A tyrosine on a strand near the N-terminus marks this site on the probable transcription termination protein NusA from a Candidatus Woesearchaeota archaeon. Lysines line the strand, and a helix beside it offers methionine and isoleucine side chains. Every structure and outcome here comes from computation, and none has been measured in an experiment.

The target sequence is: MKIKYDIKSMRFISIFEALTGAGVKDCFEHNDRIIFIVKKGDIKKALGVKARNVNKIEKTINKKIKIVEYSDKLEEFIRNIFFPCRIERIEKKDGTILVVPKDKHDRGKMIGKNAENLRLAEKIVKRFFNDVKEIKIPKNF

The starting design, a 78-residue minibinder, is: EEVQEFDLDGYEIEVRPLKGKERPDVSDLIRAVFEAYRALETGRPARLVRPEKRDGDVVRFLVPYRGHWYEIVFRRKQ

Computed backbone of the complex, before any changes:
């Protein structure tokens, strides 16, 4: 698998590290938002006190961002991606991840308008877990 | 085999593992890539990377990362 970083992405990563001190595992753009996957253990550093670093980064790069903590454990990573949504359980079968939400409110937030949050979650997971094909969030649970 | 590619100032740059399967943090790779680029332009010794023998239009550097070796390969764009 090849992951390509252009000069724009390299600049975003460098700015992020300079402002936060957090290690960046990966970075990419999705629907005009820059997604930063930060090194496990660096989430507090990345966010800063009361998440003050988010605004600082967004002002500097003139883009909205999302910060997700990396994990090499699939279930933990899924929970990090959907935070603060509550997940009852996660099951994997044949490349499909079934994410069972705690309630309908959490389900709605996980999916998002026009399924944009679900599609983003799939894109994030696929960059690190190449045997994952899709994420499904059931209607009846 | 995960290969991370960078595009910098007329070079196509690939980073590939020689004996590791862990994907390095991209922020660490960017520092190594910039150091290698400066060493290539100025001839100064690199601190984070080791230059390898030049082979035509291709310049290679080695970078240690968490007990494993990675190769940084610079190829000038046509």

In the model, the binder's first strand pairs with the target strand carrying Tyr5, while a binder helix lies against target Met10, Ile13 and Val24. Swaps always refer to the binder, and each mutant is compared with the parent, the best design so far.

The first mutant is E5Q/E14I/V26S. Binder Glu5 and Glu14 both form salt bridges with target Lys2, and binder Val26 nestles among target Tyr5, Ile13 and residues 24 to 26. The combination is expected to hurt badly, and the binder can no longer be placed with confidence. Putting a small polar serine in a greasy spot is a plausible cause, but so is losing the acids.

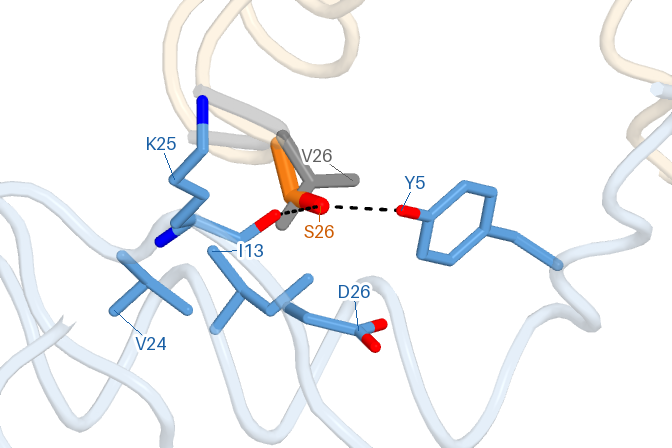
V26S near target Tyr5, Ile13, Val24, Lys25 and Asp26, with the old side chain gray, the new one orange and target residues blue. Dashes in these pictures mark polar contacts in a single prediction; the text goes by what most predictions agree on, which may be fewer bonds.

R23I replaces a loop arginine that rests on target Ile3 and Phe128 and hydrogen bonds with target Lys25 and the backbone of Arg127. This swap is predicted to be strongly deleterious and yields no reliable complex. Isoleucine lacks arginine's reach and polar tip, which may matter here.

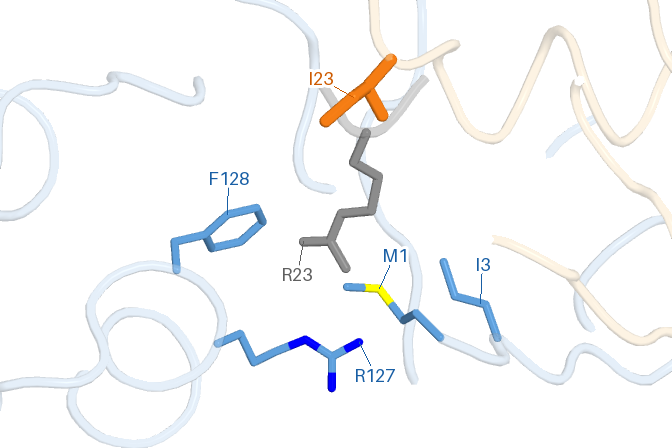
R23I with target Met1, Ile3, Arg127 and Phe128.

E5S/I30V shortens both the glutamate lying along target Lys2 and Lys4 and an isoleucine touching target Met10 and Ile13. The pair is expected to help and becomes the parent. Ser5 gives up the salt bridge but keeps the strand pairing, and Val30 keeps its partners. Binder Val33 now reaches target Met10, and binder Phe34 reaches target Ile7, so the smaller valine may let the helix settle closer.

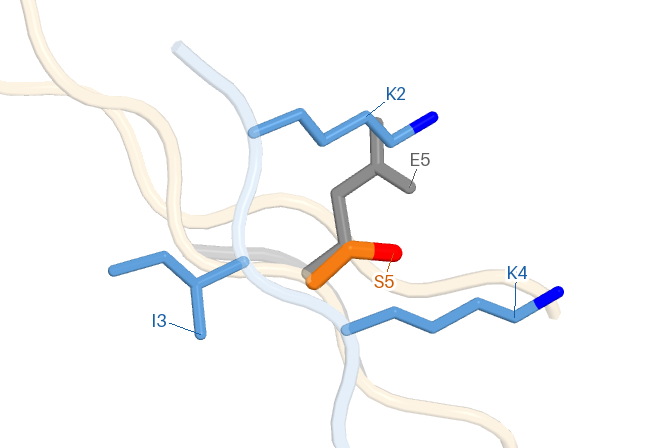
E5S beside target Lys2, Ile3 and Lys4.

In D7S/R23E/D25V, the old Asp7 bonds through its backbone to target Tyr5 and Ile7, Arg23 now also pairs with target Asp26, and Asp25 pairs with target Lys25. The mutant is predicted to be neutral, so the parent stays. Ser7 keeps the backbone bonds, Glu23 loses hold of the target, and Val25 finds target Gly23, Val24 and Lys39. The new packing may offset the loss, and the arginine appears dispensable in this setting.

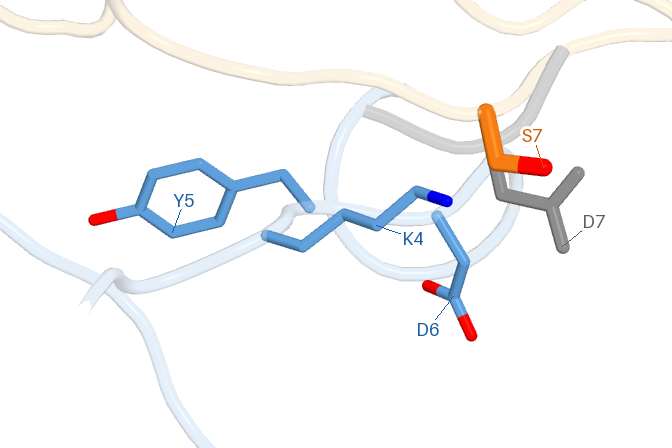
D7S beside target Lys4, Tyr5 and Asp6.

E12R/R23Q/F34Y changes that arginine again, along with an acid paired with target Lys2 and the phenylalanine on target Ile7 and Met10. The set is predicted to be very harmful, with no dependable binding arrangement. Charge repulsion, lost arginine contacts or a hydroxyl on a nonpolar patch could each contribute.

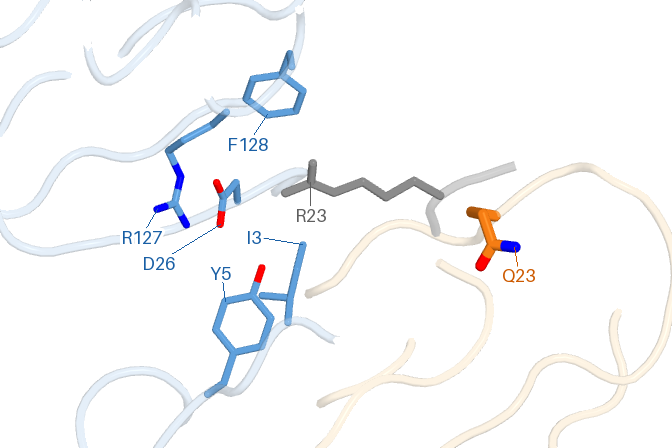
R23Q among target Ile3, Tyr5, Asp26, Arg127 and Phe128.

S5E/D25V/R50E alters the serine against target Lys2, the aspartate paired with target Lys25, and an arginine with no lasting target contact. Together they are expected to hurt. Glu5 regains its salt bridge and Val25 touches target Gly23 and Lys39, but binder Val3 loses its backbone bond to target Ile3. A restored charge pair evidently does not guarantee a gain.

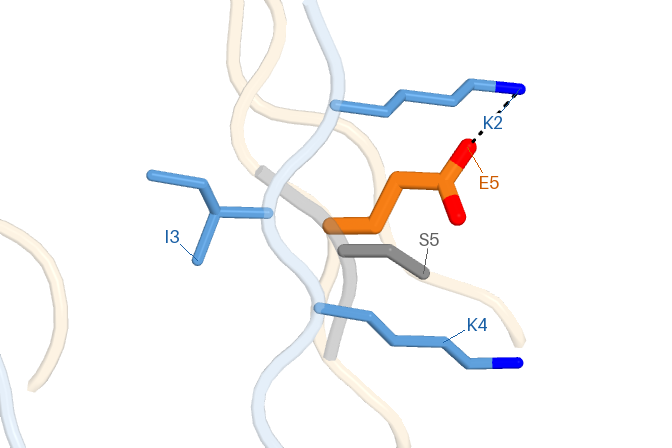
S5E beside target Lys2, Ile3 and Lys4.

E2D/D25L/H68Q revisits Asp25 and its bridge to target Lys25, while Glu2 only grazes target Met1 and His68 makes no lasting contact. The prediction is that this mutant is beneficial, and it takes over as parent. Leu25 spreads across target Gly23, Val24, Lys25 and Lys39, and binder Asp7 gains packing and a salt bridge with target Lys4. Leucine, which suits the hydrocarbon stems of lysines, is the likeliest contributor, though it is not tested alone.

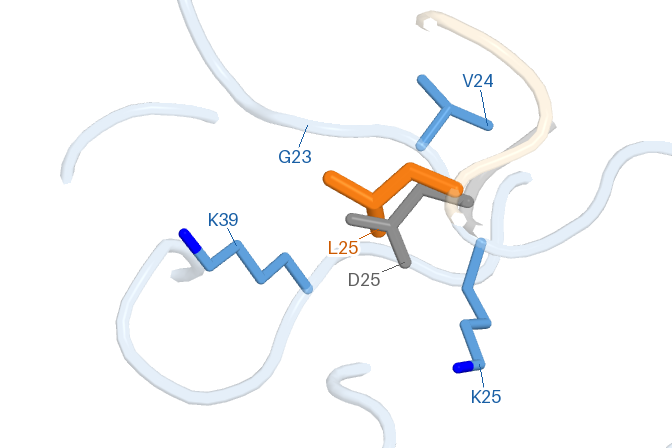
D25L with target Gly23, Val24, Lys25 and Lys39.

Q4R/F34T replaces a glutamine lying on target Tyr5 and the phenylalanine covering target Ile7 and Met10. These swaps are predicted to be harmless, though no improvement, and are not kept. Arg4 touches both Ile3 and Tyr5 of the target, while Thr34 hardly reaches Met10. A gain on the strand may balance a loss on the helix.

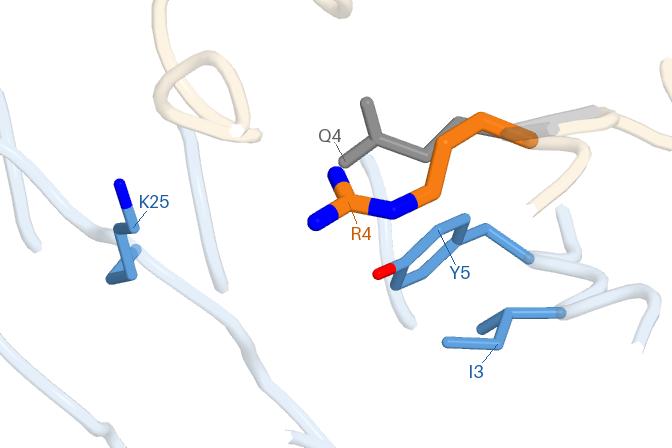
Q4R near target Ile3, Tyr5 and Lys25.

E12D trims a methylene from a glutamate paired with target Lys2. The swap is predicted to be helpful and is carried forward. Asp12 merely brushes target Lys4, binder Glu14 also lets go of Lys2, and binder Arg66 gains a salt bridge with target Glu17. The benefit may be indirect, coming from a small shift in how the binder sits.

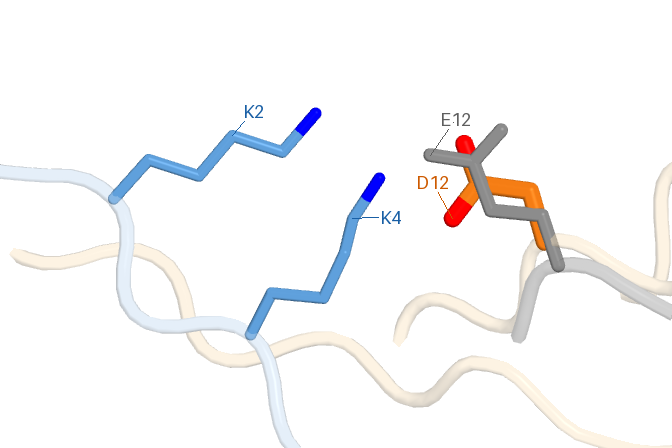
E12D near target Lys2 and Lys4.

D7S/W69E changes Asp7, which now leans on target Lys4 and bonds to the backbone of target Tyr5, and a tryptophan with no lasting target contact. This mutant is predicted to be deleterious. Ser7 leaves Lys4 and adds a backbone bond to target Ile7, while binder Val3 loses its bonds to target Met1 and Ile3. The start of the strand seems to peel away.

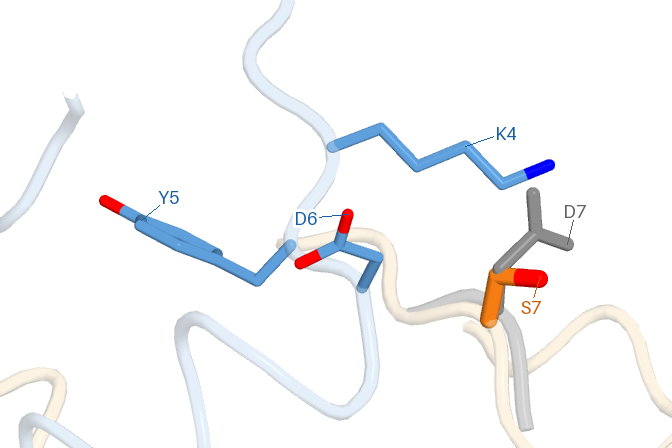
D7S with target Lys4, Tyr5 and Asp6.

L62R puts a charge in place of a strand leucine that does not engage the target. It is expected to hurt. Arg62 makes no contact either, but binder Arg66 leaves target Glu17 and sits near the like charge of target Lys39. The swap may disturb the binder's own packing.

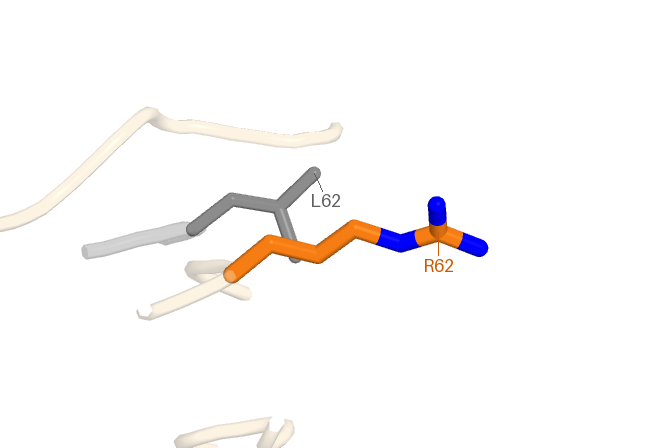
L62R, with no target residue close enough to draw.

E1D/D7S alters a glutamate that skims target Met1 and the aspartate on target Lys4. The outcome is predicted to be harmful. Asp1 makes no steady contact, binder Val3 again loses its backbone bonds, and binder Gln4 leaves target Tyr5, suggesting a looser strand.

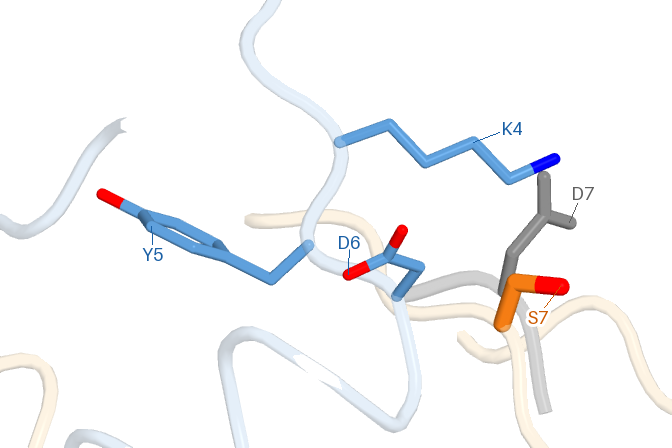
D7S near target Lys4, Tyr5 and Asp6.

D7S by itself isolates the aspartate on target Lys4. It is predicted to be strongly deleterious. Ser7 bonds to the backbones of target Tyr5 and Ile7, but the Val3 bonds and Gln4 packing of the binder disappear. Asp7 probably steadies the strand through Lys4, a contact it lacked in the earlier parent where D7S was part of a neutral mutant.

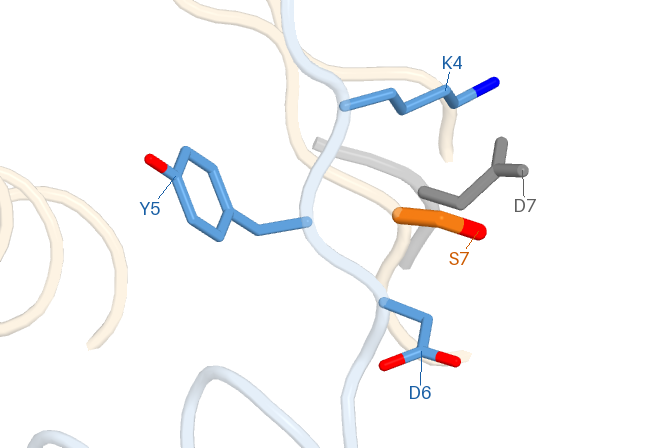
D7S alone, beside target Lys4, Tyr5 and Asp6.

V3T/D7S combines that swap with one at the valine that touches target Lys2 and pairs with target Met1 and Ile3. The two are expected to hurt. Thr3 only grazes those residues, and binder Arg23 loses its bond to target Arg127. Threonine suits strands, but apparently does not rescue this one.

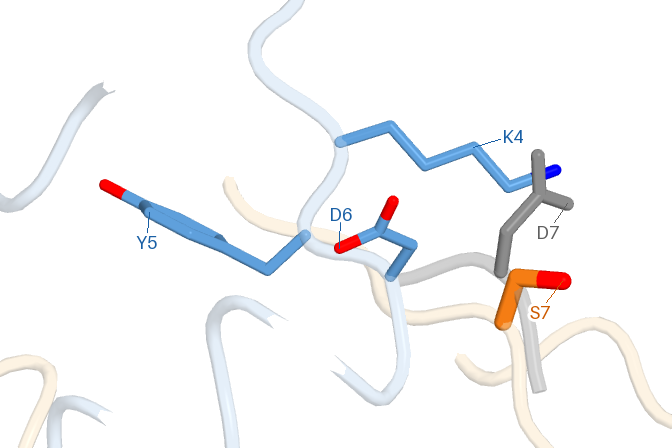
D7S against target Lys4, Tyr5 and Asp6.

W69E alone tests the tryptophan that makes no lasting target contact. Here the swap is predicted to be harmful. Glu69 also stays clear of the target, yet binder Val3 and Gln4 lose their hold. Local contacts do not explain this, though the tryptophan may support the binder's fold.

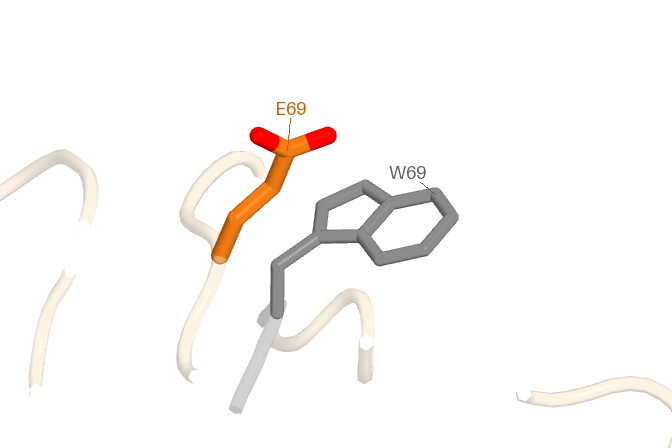
W69E, with no target residue near enough to show.

D7S/D9N/D55T removes the acid on target Lys4 and two loop aspartates that do not engage the target. The mutant is predicted to be deleterious. Asn9 and Thr55 find no partners, and salt bridges from binder Glu22 to target Lys25 and binder Arg66 to target Glu17 vanish. D7S could account for the setback, as could less negative charge facing a lysine-rich site.

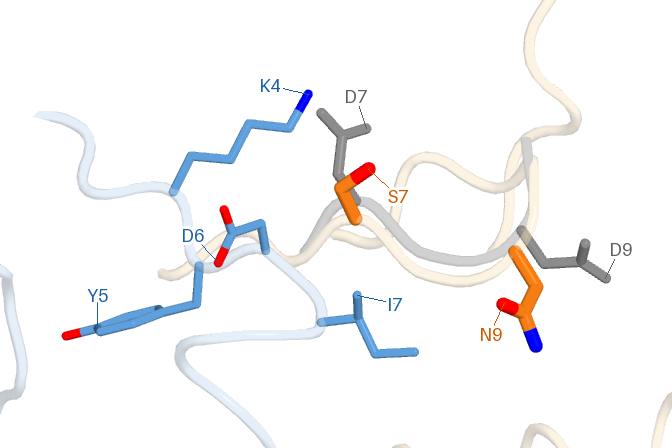
D7S and D9N near target Lys4, Tyr5, Asp6 and Ile7.

V3T/D7S/R47E changes the strand-pairing valine, the aspartate on target Lys4 and a loop arginine without target contacts. These are expected to hurt. Thr3 loses the backbone pairing, Glu47 touches nothing steadily, and binder Glu22 and Arg23 lose their polar links to target Lys25. A weakened strand is again a likely cause.

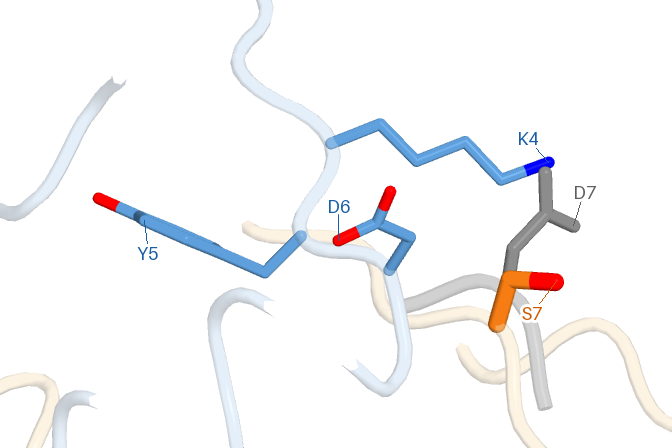
D7S next to target Lys4, Tyr5 and Asp6.

The best design overall carries E2D/E5S/E12D/D25L/I30V/H68Q. It is predicted to bind far better than the starting design, through a confidently modelled interface.

Its sequence is: EDVQSFDLDGYDIEVRPLKGKERPLVSDLVRAVFEAYRALETGRPARLVRPEKRDGDVVRFLVPYRGQWYEIVFRRKQ

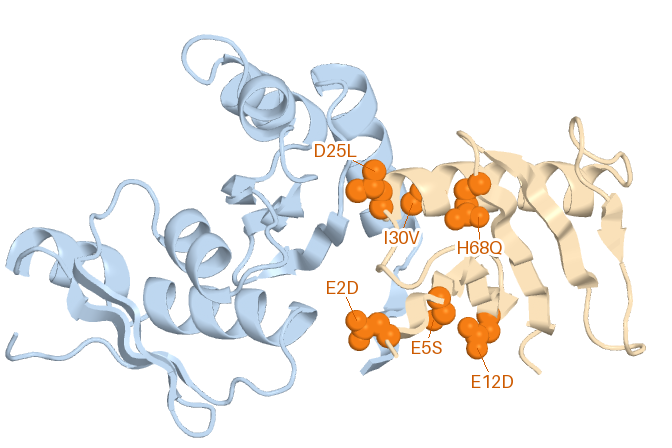
The whole final complex, with the target pale blue, the binder pale orange and side chains that differ from the start as orange spheres.

The predictions favor a binder strand that pairs with target Met1, Ile3 and Tyr5, with Val3, a small Ser5, Phe6 on target Tyr5 and Met10, and Asp7 against target Lys4. They favor nonpolar side chains in the loop and helix: Leu25 across target residues 23 to 25 and Lys39, Val26 by target Tyr5 and Ile13, and Val30, Val33 and Phe34 over target Met10, although position 34 has some latitude. Around this core, binder Arg23 reaches target Arg127 and Phe128, binder Glu22 meets target Lys25, and binder Arg31 and Arg66 meet target Glu17. The shorter acid is preferred at binder position 12, and salt bridges to target Lys2 appear optional. The swaps to avoid are serine at 7, isoleucine at 23, arginine at 62 and glutamate at 69, with a polar residue at 26 also suspect.